# Nanobody variants against Endozoicomonas leucyl/phenylalanyl-tRNA--protein transferase

A glutamate projecting from a helix marked the binding site on the target, the leucyl/phenylalanyl-tRNA--protein transferase of Endozoicomonas. In the starting complex it accepted hydrogen bonds from a serine and a tyrosine of the binder, a 124-residue nanobody (VHH). All structures and effects on binding described here were computed, and none has been tested by experiment.

Target sequence: MLLNTIHLIVFKVQNFQSLCNIKLSMDIFLHQLNPVKADFPPVSEALEQPNGLLAFAGTLNTPTLLTAYQQGIFPWFNEGEPILWWSPDPRMIIRPESLHISRSMKKELRRHNYQITIDQNFSGVMHQCRVLREHAEGTWITNQMEAAYNQLHREGYAHSVEITDDGELVGGIYGLAMDRMFFGESMFSKKTNASKLAIIYLCRFLAEQGIKILDCQVPNPHLESLGAIRIPRHLFMKYLKRYCRSTESVANWN

Starting nanobody: QVQLVESGGGLVQPGGSLRLSCAASGFPFSYQGMNWVRQPPGKGLEWVSGISPFRGSAVYADSVEGRFTIIRDNDKKMVYLQMTSLKTEDTAVYYCAKDYFGYLGKDPEDLIHEGQGTQVTVSS

Predicted structure:
């Protein structure tokens, strides 16, 4: 259904707690990021429990965020907690050119008169992802995250697909584009299958533009029906070395 | 509400040329793949050509490649089909269509055509 929802569900299933609230029964080293430099440890050092926890602290400025994504790392933390950095195993991806849409799914989607745009309301898409998650499960999209990703959008790294119905925003997806990678962050649906339409459009756009991998971060059964696959983290890292050598996207988002 | 208005058809001799136009409104035109489909006499719809969103990459059916050119003008919300070297087999009603999923696909079932179409007749 939603990338945000699935991300939070994984953490809740693992009895997720903030770093400040975690009571550990053994000595566990967690790397503290330098406040100035993005000195991420190798992703192989990420914990298995909770799955993918790698480091804490640092900042959410553009250079740090871009460095993290290039290394297979993303921030995820609750309001009032330190920044937490993750690289889970396995990783879920979609190859945009391999997108599959069944006839029954096409028929269902055609029952709606949705309209589709890109980058016309990034802040609205991100805000809806935050609000709907706060309502359901608490939130990892904090004010700090929202500000940082809106800045990434202003700088041309973050992008959104909007789904509207009679002018009302009813679904969308946002993420980061670098080189031949797109890192899907979160999506929402206020009306039936609006987020699925957003993903379908995004994948077709990405495929034409030469983007090779859509990173879905964590496993999501709803995305598997569209052709998403689970891969080992080490294979994901090989894709990053191949497809994410630059911070500049190959896609023309204008 | 989606509106697609086709024009520019007519009677032409084999080897001739025509330029079809499609005026679009009621949807975010630049973000949508646009297509031409045609219905020959006594036959079903046949996909002719498509152009992806934005500046657009064009694709063509084998039967028209090299003879037809699809063009979009996002500022004017127009799609054109420049047809040359016309053959009697090109006789059909031509329809402009948008892809429901917003990006270009080749499956006629994915296309929405709401206009009356424009008749192209190629005969001596």
């Amino acid at each position: 259904m939603l990338l945000n929802t699935i991300h939070l569900i994984v953490f809740k299933v693992q009895n997720f707690q903030s770093l400040c609230n975690i009571k550990l029964s053994m000595d566990i080293f967690l790397h503290q990021l330098n406040p100035v430099k993005a000195d991420f440890p190798p992703v192989s050092e990420a914990l298995e429990q909770p799955n993918g926890l790698l480091a804490f602290a640092g900042t959410l400025n553009t250079p740090t965020l871009l460095t993290a994504y290039q290394q297979g790392i993303f921030p995820w933390f609750n309001e009032g907690e330190p920044i937490l950095w993750w690289s889970p195993d396995p990783r879920m991806i979609i190859r945009p050119e391999s997108l599959h849409i069944s006839r029954s799914m096409k028929k269902e989607l055609r029952r709606h008169n949705y309209q589709i745009t890109i980058d016309q309301n990034f802040s609205g898409v991100m805000h809806q992802c935050r609000v709907l998650r706060e309502h359901a499960e608490g939130t990892w999209i904090t004010n700090q995250m929202e500000a940082a990703y809106n800045q990434l959008h202003r700088e041309g790294y973050a992008h959104s697909v909007e789904i509207t119905d009679d002018g009302e925003l009813v679904g969308g997806i946002y993420g980061l584009a670098m080189d031949r990678m797109f890192f899907g962050e979160s999506m929402f649906s206020k009306k039936t299958n609006a987020s699925k339409l957003a993903i379908i459009y995004l994948c077709r756009f990405l495929a034409e533009q030469g983007i090779k991998i859509l990173d879905c971060q964590v496993p999501n059964p709803h995305l598997e029906s569209l052709g998403a696959i689970r891969i080992p983290r080490h294979l994901f890292m090989k894709y990053l070395k191949r497809y994410c050598r630059s911070t500049e996207s190959v896609a023309n988002w204008n | 509400q989606v509106q697609l208005v086709e024009s520019g058809g007519g009677l032409v001799q084999p080897g001739g040329s025509l330029r079809l136009s499609c005026a679009a409104s009621g949807f975010p035109f630049s973000y949508q793949g646009m297509n031409w489909v045609r219905q020959p006499p006594g036959k079903g719809l046949e996909w002719v050509s498509g152009i992806s969103p934005f500046r657009g990459s064009a694709v063509y059916a084998d039967s028209v490649e090299g003879r037809f050119t699809i063009i979009r003008d996002n500022d004017k919300k127009m799609v054109y089909l420049q047809m040359t070297s016309l053959k009697t087999e090109d006789t059909a009603v031509y329809y402009c269509a948008k892809d429901y999923f917003g990006y270009l696909g080749k499956d006629p079932e994915d296309l929405i055509h709401e206009g009356q179409g424009t008749q192209v007749t190629v005969s001596s």

Residues are numbered sequentially along each chain, not by an antibody scheme. The glutamate, target E208, shared its helix with L197, Y201, R204 and F205. The site also took in a strand running from Q115 to I118 and another helix bearing K106, L109 and R110. Each design was made from, and compared with, the best one so far, called the parent.

Design 1. Q32Y was predicted to be beneficial and became the parent. The glutamine had only grazed target I116, whereas the tyrosine lay against it and hydrogen-bonded to its backbone. A ring tipped with a hydroxyl probably suited a strand that offered both nonpolar surface and a free backbone group.

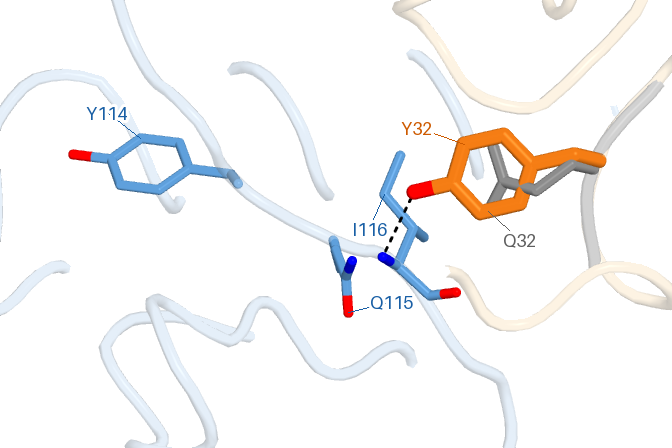
Q32Y beside target Y114, Q115 and I116, with the old side chain in gray, the new one in orange and target residues in blue. The close-ups each come from a single predicted structure, whose polar contacts are dashed; the text goes by what most predictions agree on, which may be fewer bonds.

Design 2. S30R was also predicted to be beneficial and was carried forward. The serine had made no lasting contact with the target, and the arginine just reached N254, the target's last residue. So marginal a contact did not explain the gain.

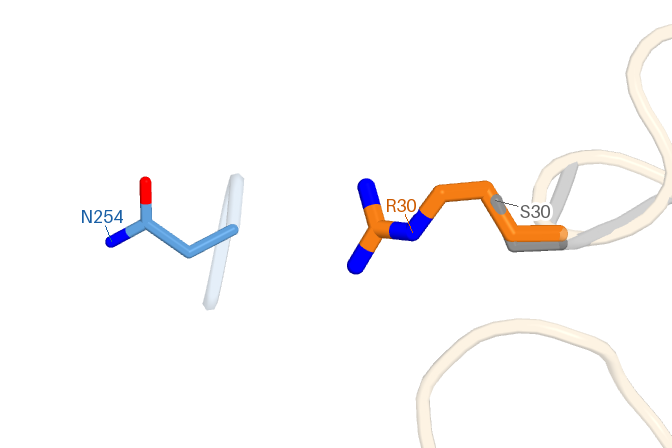
S30R and target N254.

Design 3. P28Y was predicted to be strongly deleterious and was dropped. Both side chains rested on target Q115 and T117, and binder Y31 even gained a hydrogen bond to the backbone of target I118. The contacts therefore gave no reason for the loss, although proline's restricted backbone may have helped to shape this binder loop.

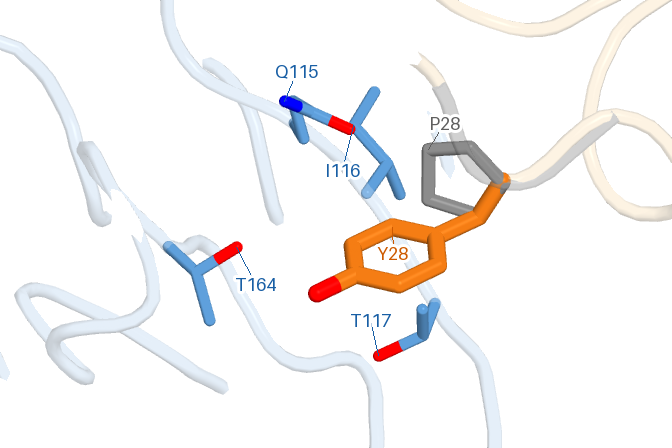
P28Y with target Q115, I116, T117 and T164.

Design 4. The prediction for Y100K was neutral, so the parent stayed. The tyrosine had leaned on target L109 and R110 and hydrogen-bonded to the backbone of L109 and H112. The lysine gave up L109 but still met R110, and it bonded to target N113 and the backbone of R110 and H112. Binder E109 switched its salt bridge from target R103 to R110, while binder D107 lost its bridge to target K106. These gains and losses may have canceled out.

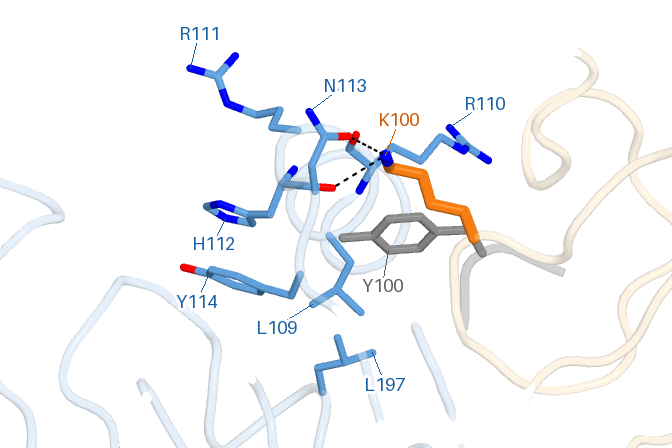
Y100K among target L109, R110, H112 and N113.

Design 5. Y100R/L104G was predicted to be beneficial, and both changes entered the parent. The arginine kept only the tyrosine's packing against target R110. The glycine brushed target R204, where the leucine had had no steady partner. Elsewhere, binder Y103 gained a hydrogen bond from its backbone to target R204, binder F101 reached target R110, and binder Y31 bonded to the backbone of target I118, while salt bridges from binder D107 and E109 were lost. Glycine may have let the loop settle differently, but neither change was tested alone.

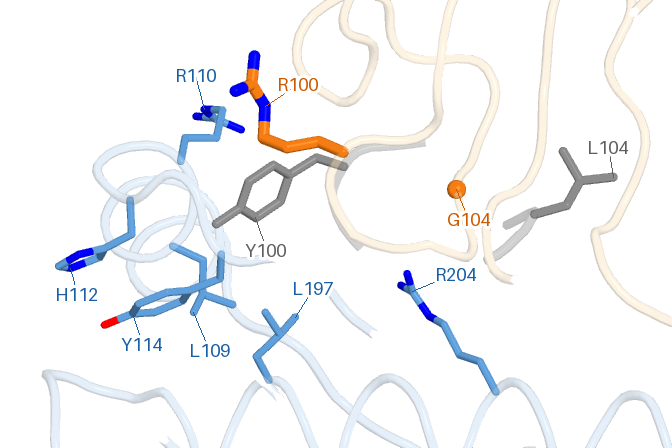
Y100R/L104G with target L109, R110, H112 and R204.

Design 6. R100E was predicted to be deleterious and was not kept. The glutamate stayed against target R110 and added a salt bridge to it. However, binder Y31 lost its bond to the backbone of target I118, and binder R55 no longer packed against target E208, which may have outweighed the new charge pair.

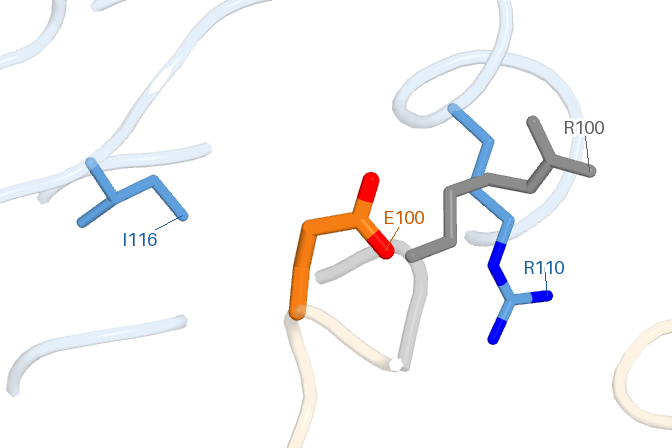
R100E near target R110 and I116, with the old binder laid onto the new pose.

Design 7. R100D, the shorter acid, was likewise predicted to be deleterious. It too kept the packing and formed a salt bridge with target R110, and binder R30 gained a hydrogen bond to the backbone of target N254. The contacts did not account for the result. Possibly both acids paid more to shed water than an exposed salt bridge returned.

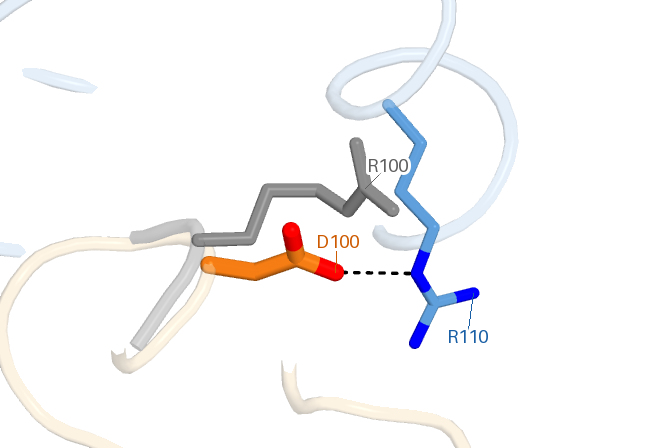
R100D and target R110.

Design 8. F101E/E109W was predicted to be strongly deleterious. Binder F101 had nestled among target K106, L109, R110 and L197, and the glutamate retained only L197. At binder position 109, tryptophan replaced a salt bridge to target R110 with a glancing touch. Placing a charge against leucines and removing a charge pair were both plausible costs, but their shares could not be separated.

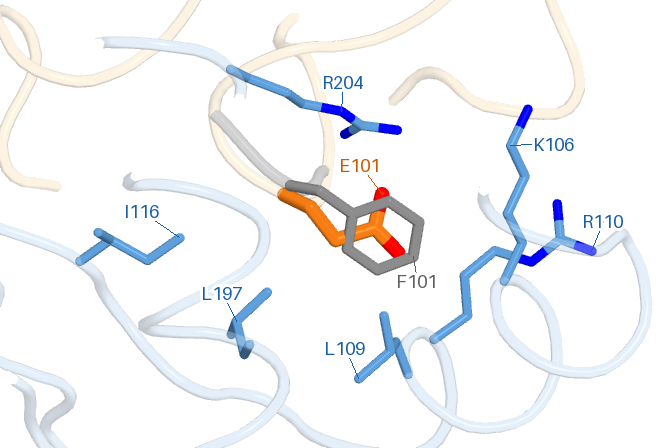
F101E amid target K106, L109, R110 and L197.

Design 9. For Y103L the predicted effect was deleterious. The tyrosine had stretched along target Y201, R204, F205 and E208 and hydrogen-bonded to E208. The leucine preserved the backbone hydrogen bond to target R204 but packed only against I200 and Y201. It appeared too short to cover the same face of the helix, and it had no hydroxyl to offer.

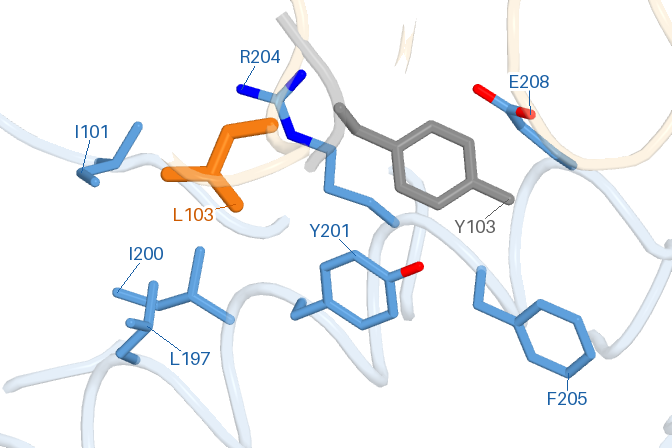
Y103L against target I200, Y201, R204, F205 and E208.

Design 10. Y103D/G104Q was predicted to be strongly deleterious. The aspartate formed a salt bridge with target R204 but surrendered the tyrosine's packing and hydrogen bonds. The glutamine skimmed target E208, much as the glycine had skimmed R204. Loss of the ring probably contributed, though loss of glycine's flexibility may also have mattered.

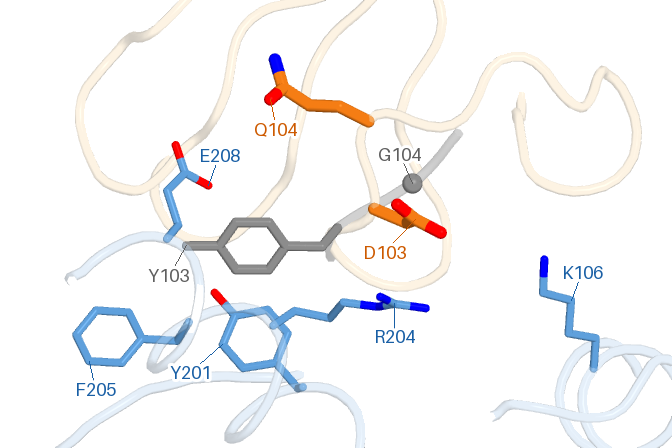
Y103D/G104Q with target Y201, R204, F205 and E208.

Design 11. G26N/G56K was predicted to be neutral and was not adopted. Binder position 26 bonded to target Q115 through its backbone, which asparagine did just as glycine had. At position 56, lysine lost only a faint contact with target E208. Neither new side chain engaged the target, consistent with the unchanged outcome.

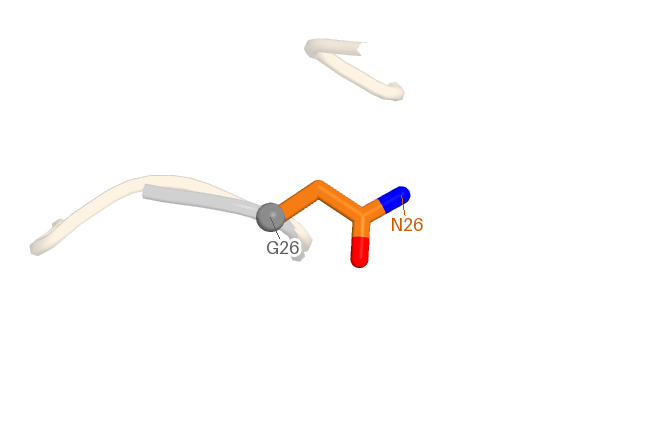
G26N, with no target residue close enough to be drawn.

Design 12. Y103F, which removed only a hydroxyl, was predicted to be deleterious. The ring still covered target Y201, R204, F205 and E208, and the backbone bond to R204 survived, but the hydrogen bond to E208 was gone. Although some contacts shifted elsewhere, this was the cleanest evidence that the hydroxyl mattered in its own right.

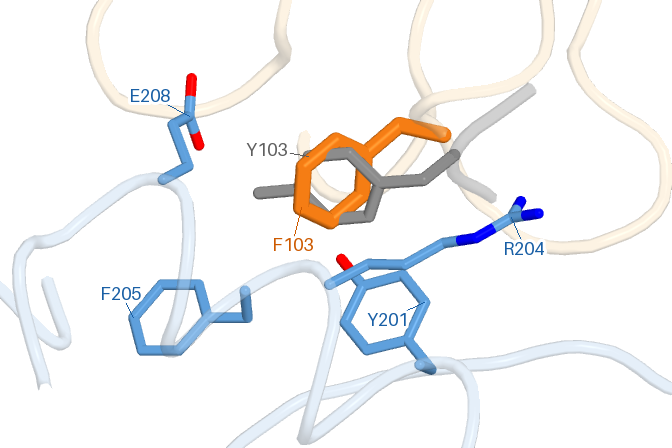
Y103F beside target Y201, R204, F205 and E208.

Design 13. Y31Q was predicted to be deleterious as well. The glutamine kept the contact with target T117 and the hydrogen bonds to Y201 and the I118 backbone. It lost the tyrosine's packing against target I118 and its hydrogen bond to Q120, suggesting that this position needed both the ring's surface and its reach.

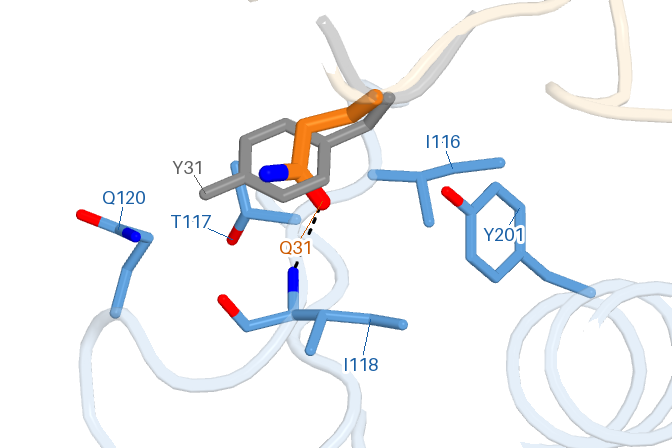
Y31Q with target T117, I118, Q120 and Y201.

Design 14. Together, S52R/P53M were predicted to be strongly deleterious. Locally they looked attractive: arginine turned the serine's hydrogen bond with target E208 into a salt bridge, and methionine lay on target Y201 and F205, where proline had scarcely met Y201. Along the target strand, however, binder G26, Y31 and Y32 lost contacts with Q115, I118 and I116, respectively. The added bulk of either change, or both, may have levered the binder away from that strand.

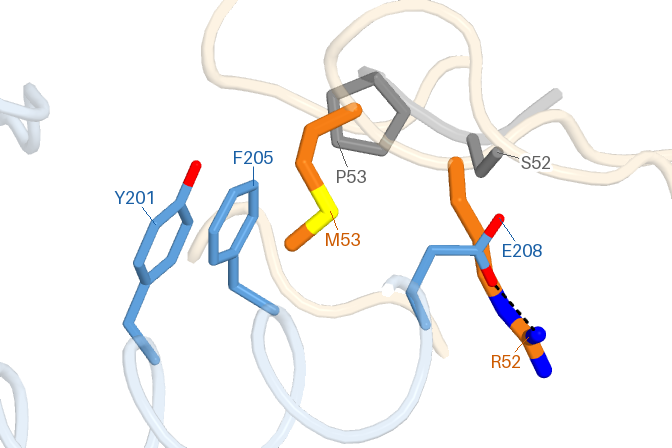
S52R/P53M near target Y201, F205 and E208.

Design 15. R30K was predicted to be neutral, and the arginine was retained. Each side chain made only slight contact with target N254, so either long, basic residue seemed to serve at this edge of the site.

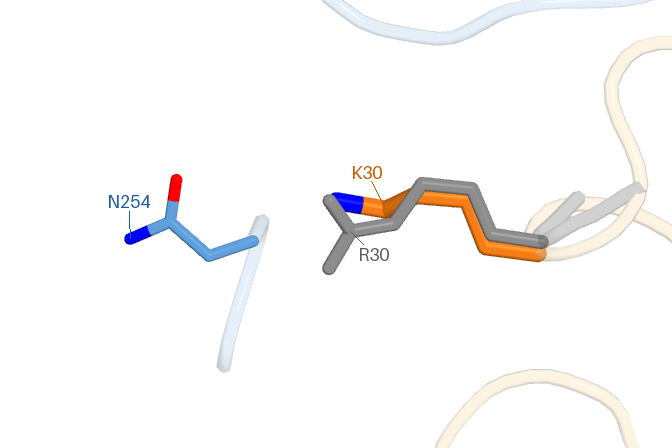
R30K and target N254.

Design 16. The change D110I was predicted to be deleterious. The aspartate had formed salt bridges with target K106 and R110, whereas the isoleucine merely rested on K106. Binder F101 also lost touch with target R110. A nonpolar side chain was apparently a poor match for this basic patch.

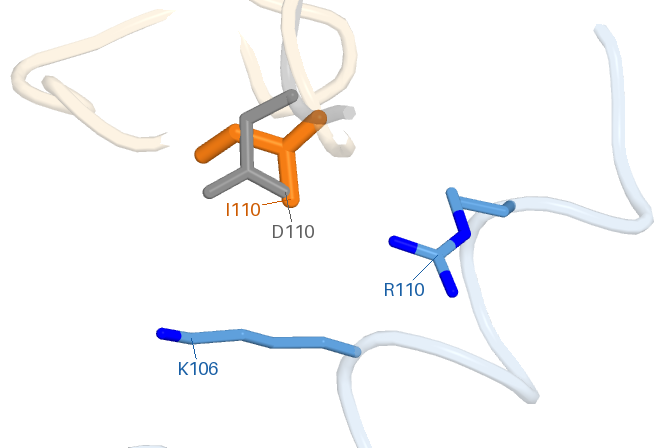
D110I with target K106 and R110.

Design 17. Y32W was predicted to be strongly deleterious. The tryptophan reproduced the tyrosine's packing against target I116 and the bond to its backbone, and added contact with Q115. Meanwhile binder Y31 lost its bond to the target I118 backbone, and binder R100 came close to the like charge of target R110. The larger ring may have disturbed the fit, though these shifts only partly explained so large a loss.

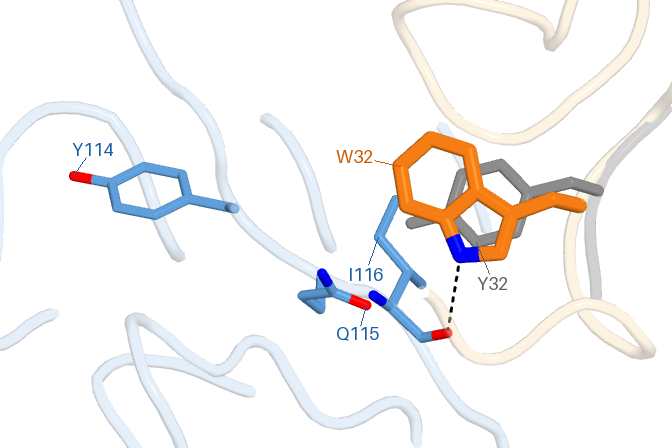
Y32W beside target Y114, Q115 and I116.

The best design overall was design 5, which carried S30R/Q32Y/Y100R/L104G. It was predicted to be far better than the starting nanobody, and its interface was modeled with confidence.

Final nanobody: QVQLVESGGGLVQPGGSLRLSCAASGFPFRYYGMNWVRQPPGKGLEWVSGISPFRGSAVYADSVEGRFTIIRDNDKKMVYLQMTSLKTEDTAVYYCAKDRFGYGGKDPEDLIHEGQGTQVTVSS

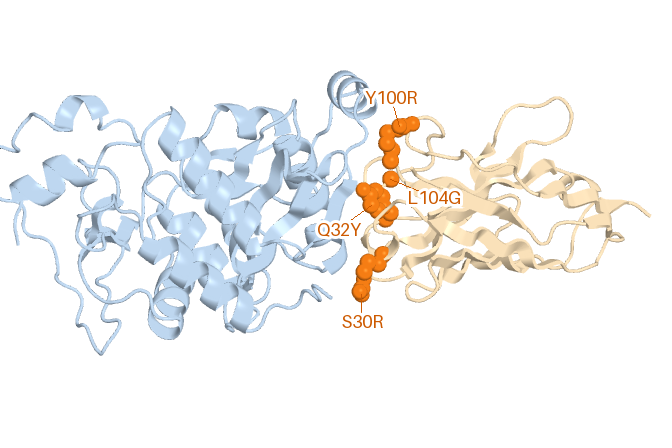
The whole final complex, with the target in pale blue, the binder in pale orange and the side chains that differ from the start as orange spheres.

The predictions favored a binder with tyrosines at positions 31, 32 and 103, each combining packing with hydrogen bonding. Y31 and Y32 followed the target strand, while Y103 covered the helix and gave its hydroxyl to target E208. The patch around target K106 and R110 favored an acid at binder position 110, yet arginine did better than either acid at binder position 100. Proline was preferred to tyrosine at binder position 28, and a long, basic residue to serine at 30. The binder's aromatic F101, acidic E109, compact S52 and P53, and flexible G104 also belonged to the favored arrangement, but were tested only in paired changes. The predictions argued against extra bulk at binder positions 28, 32 and the 52/53 pair, against trading the rings at 101 and 103 for acids, and against taking a new salt bridge as a gain without checking the rest of the interface.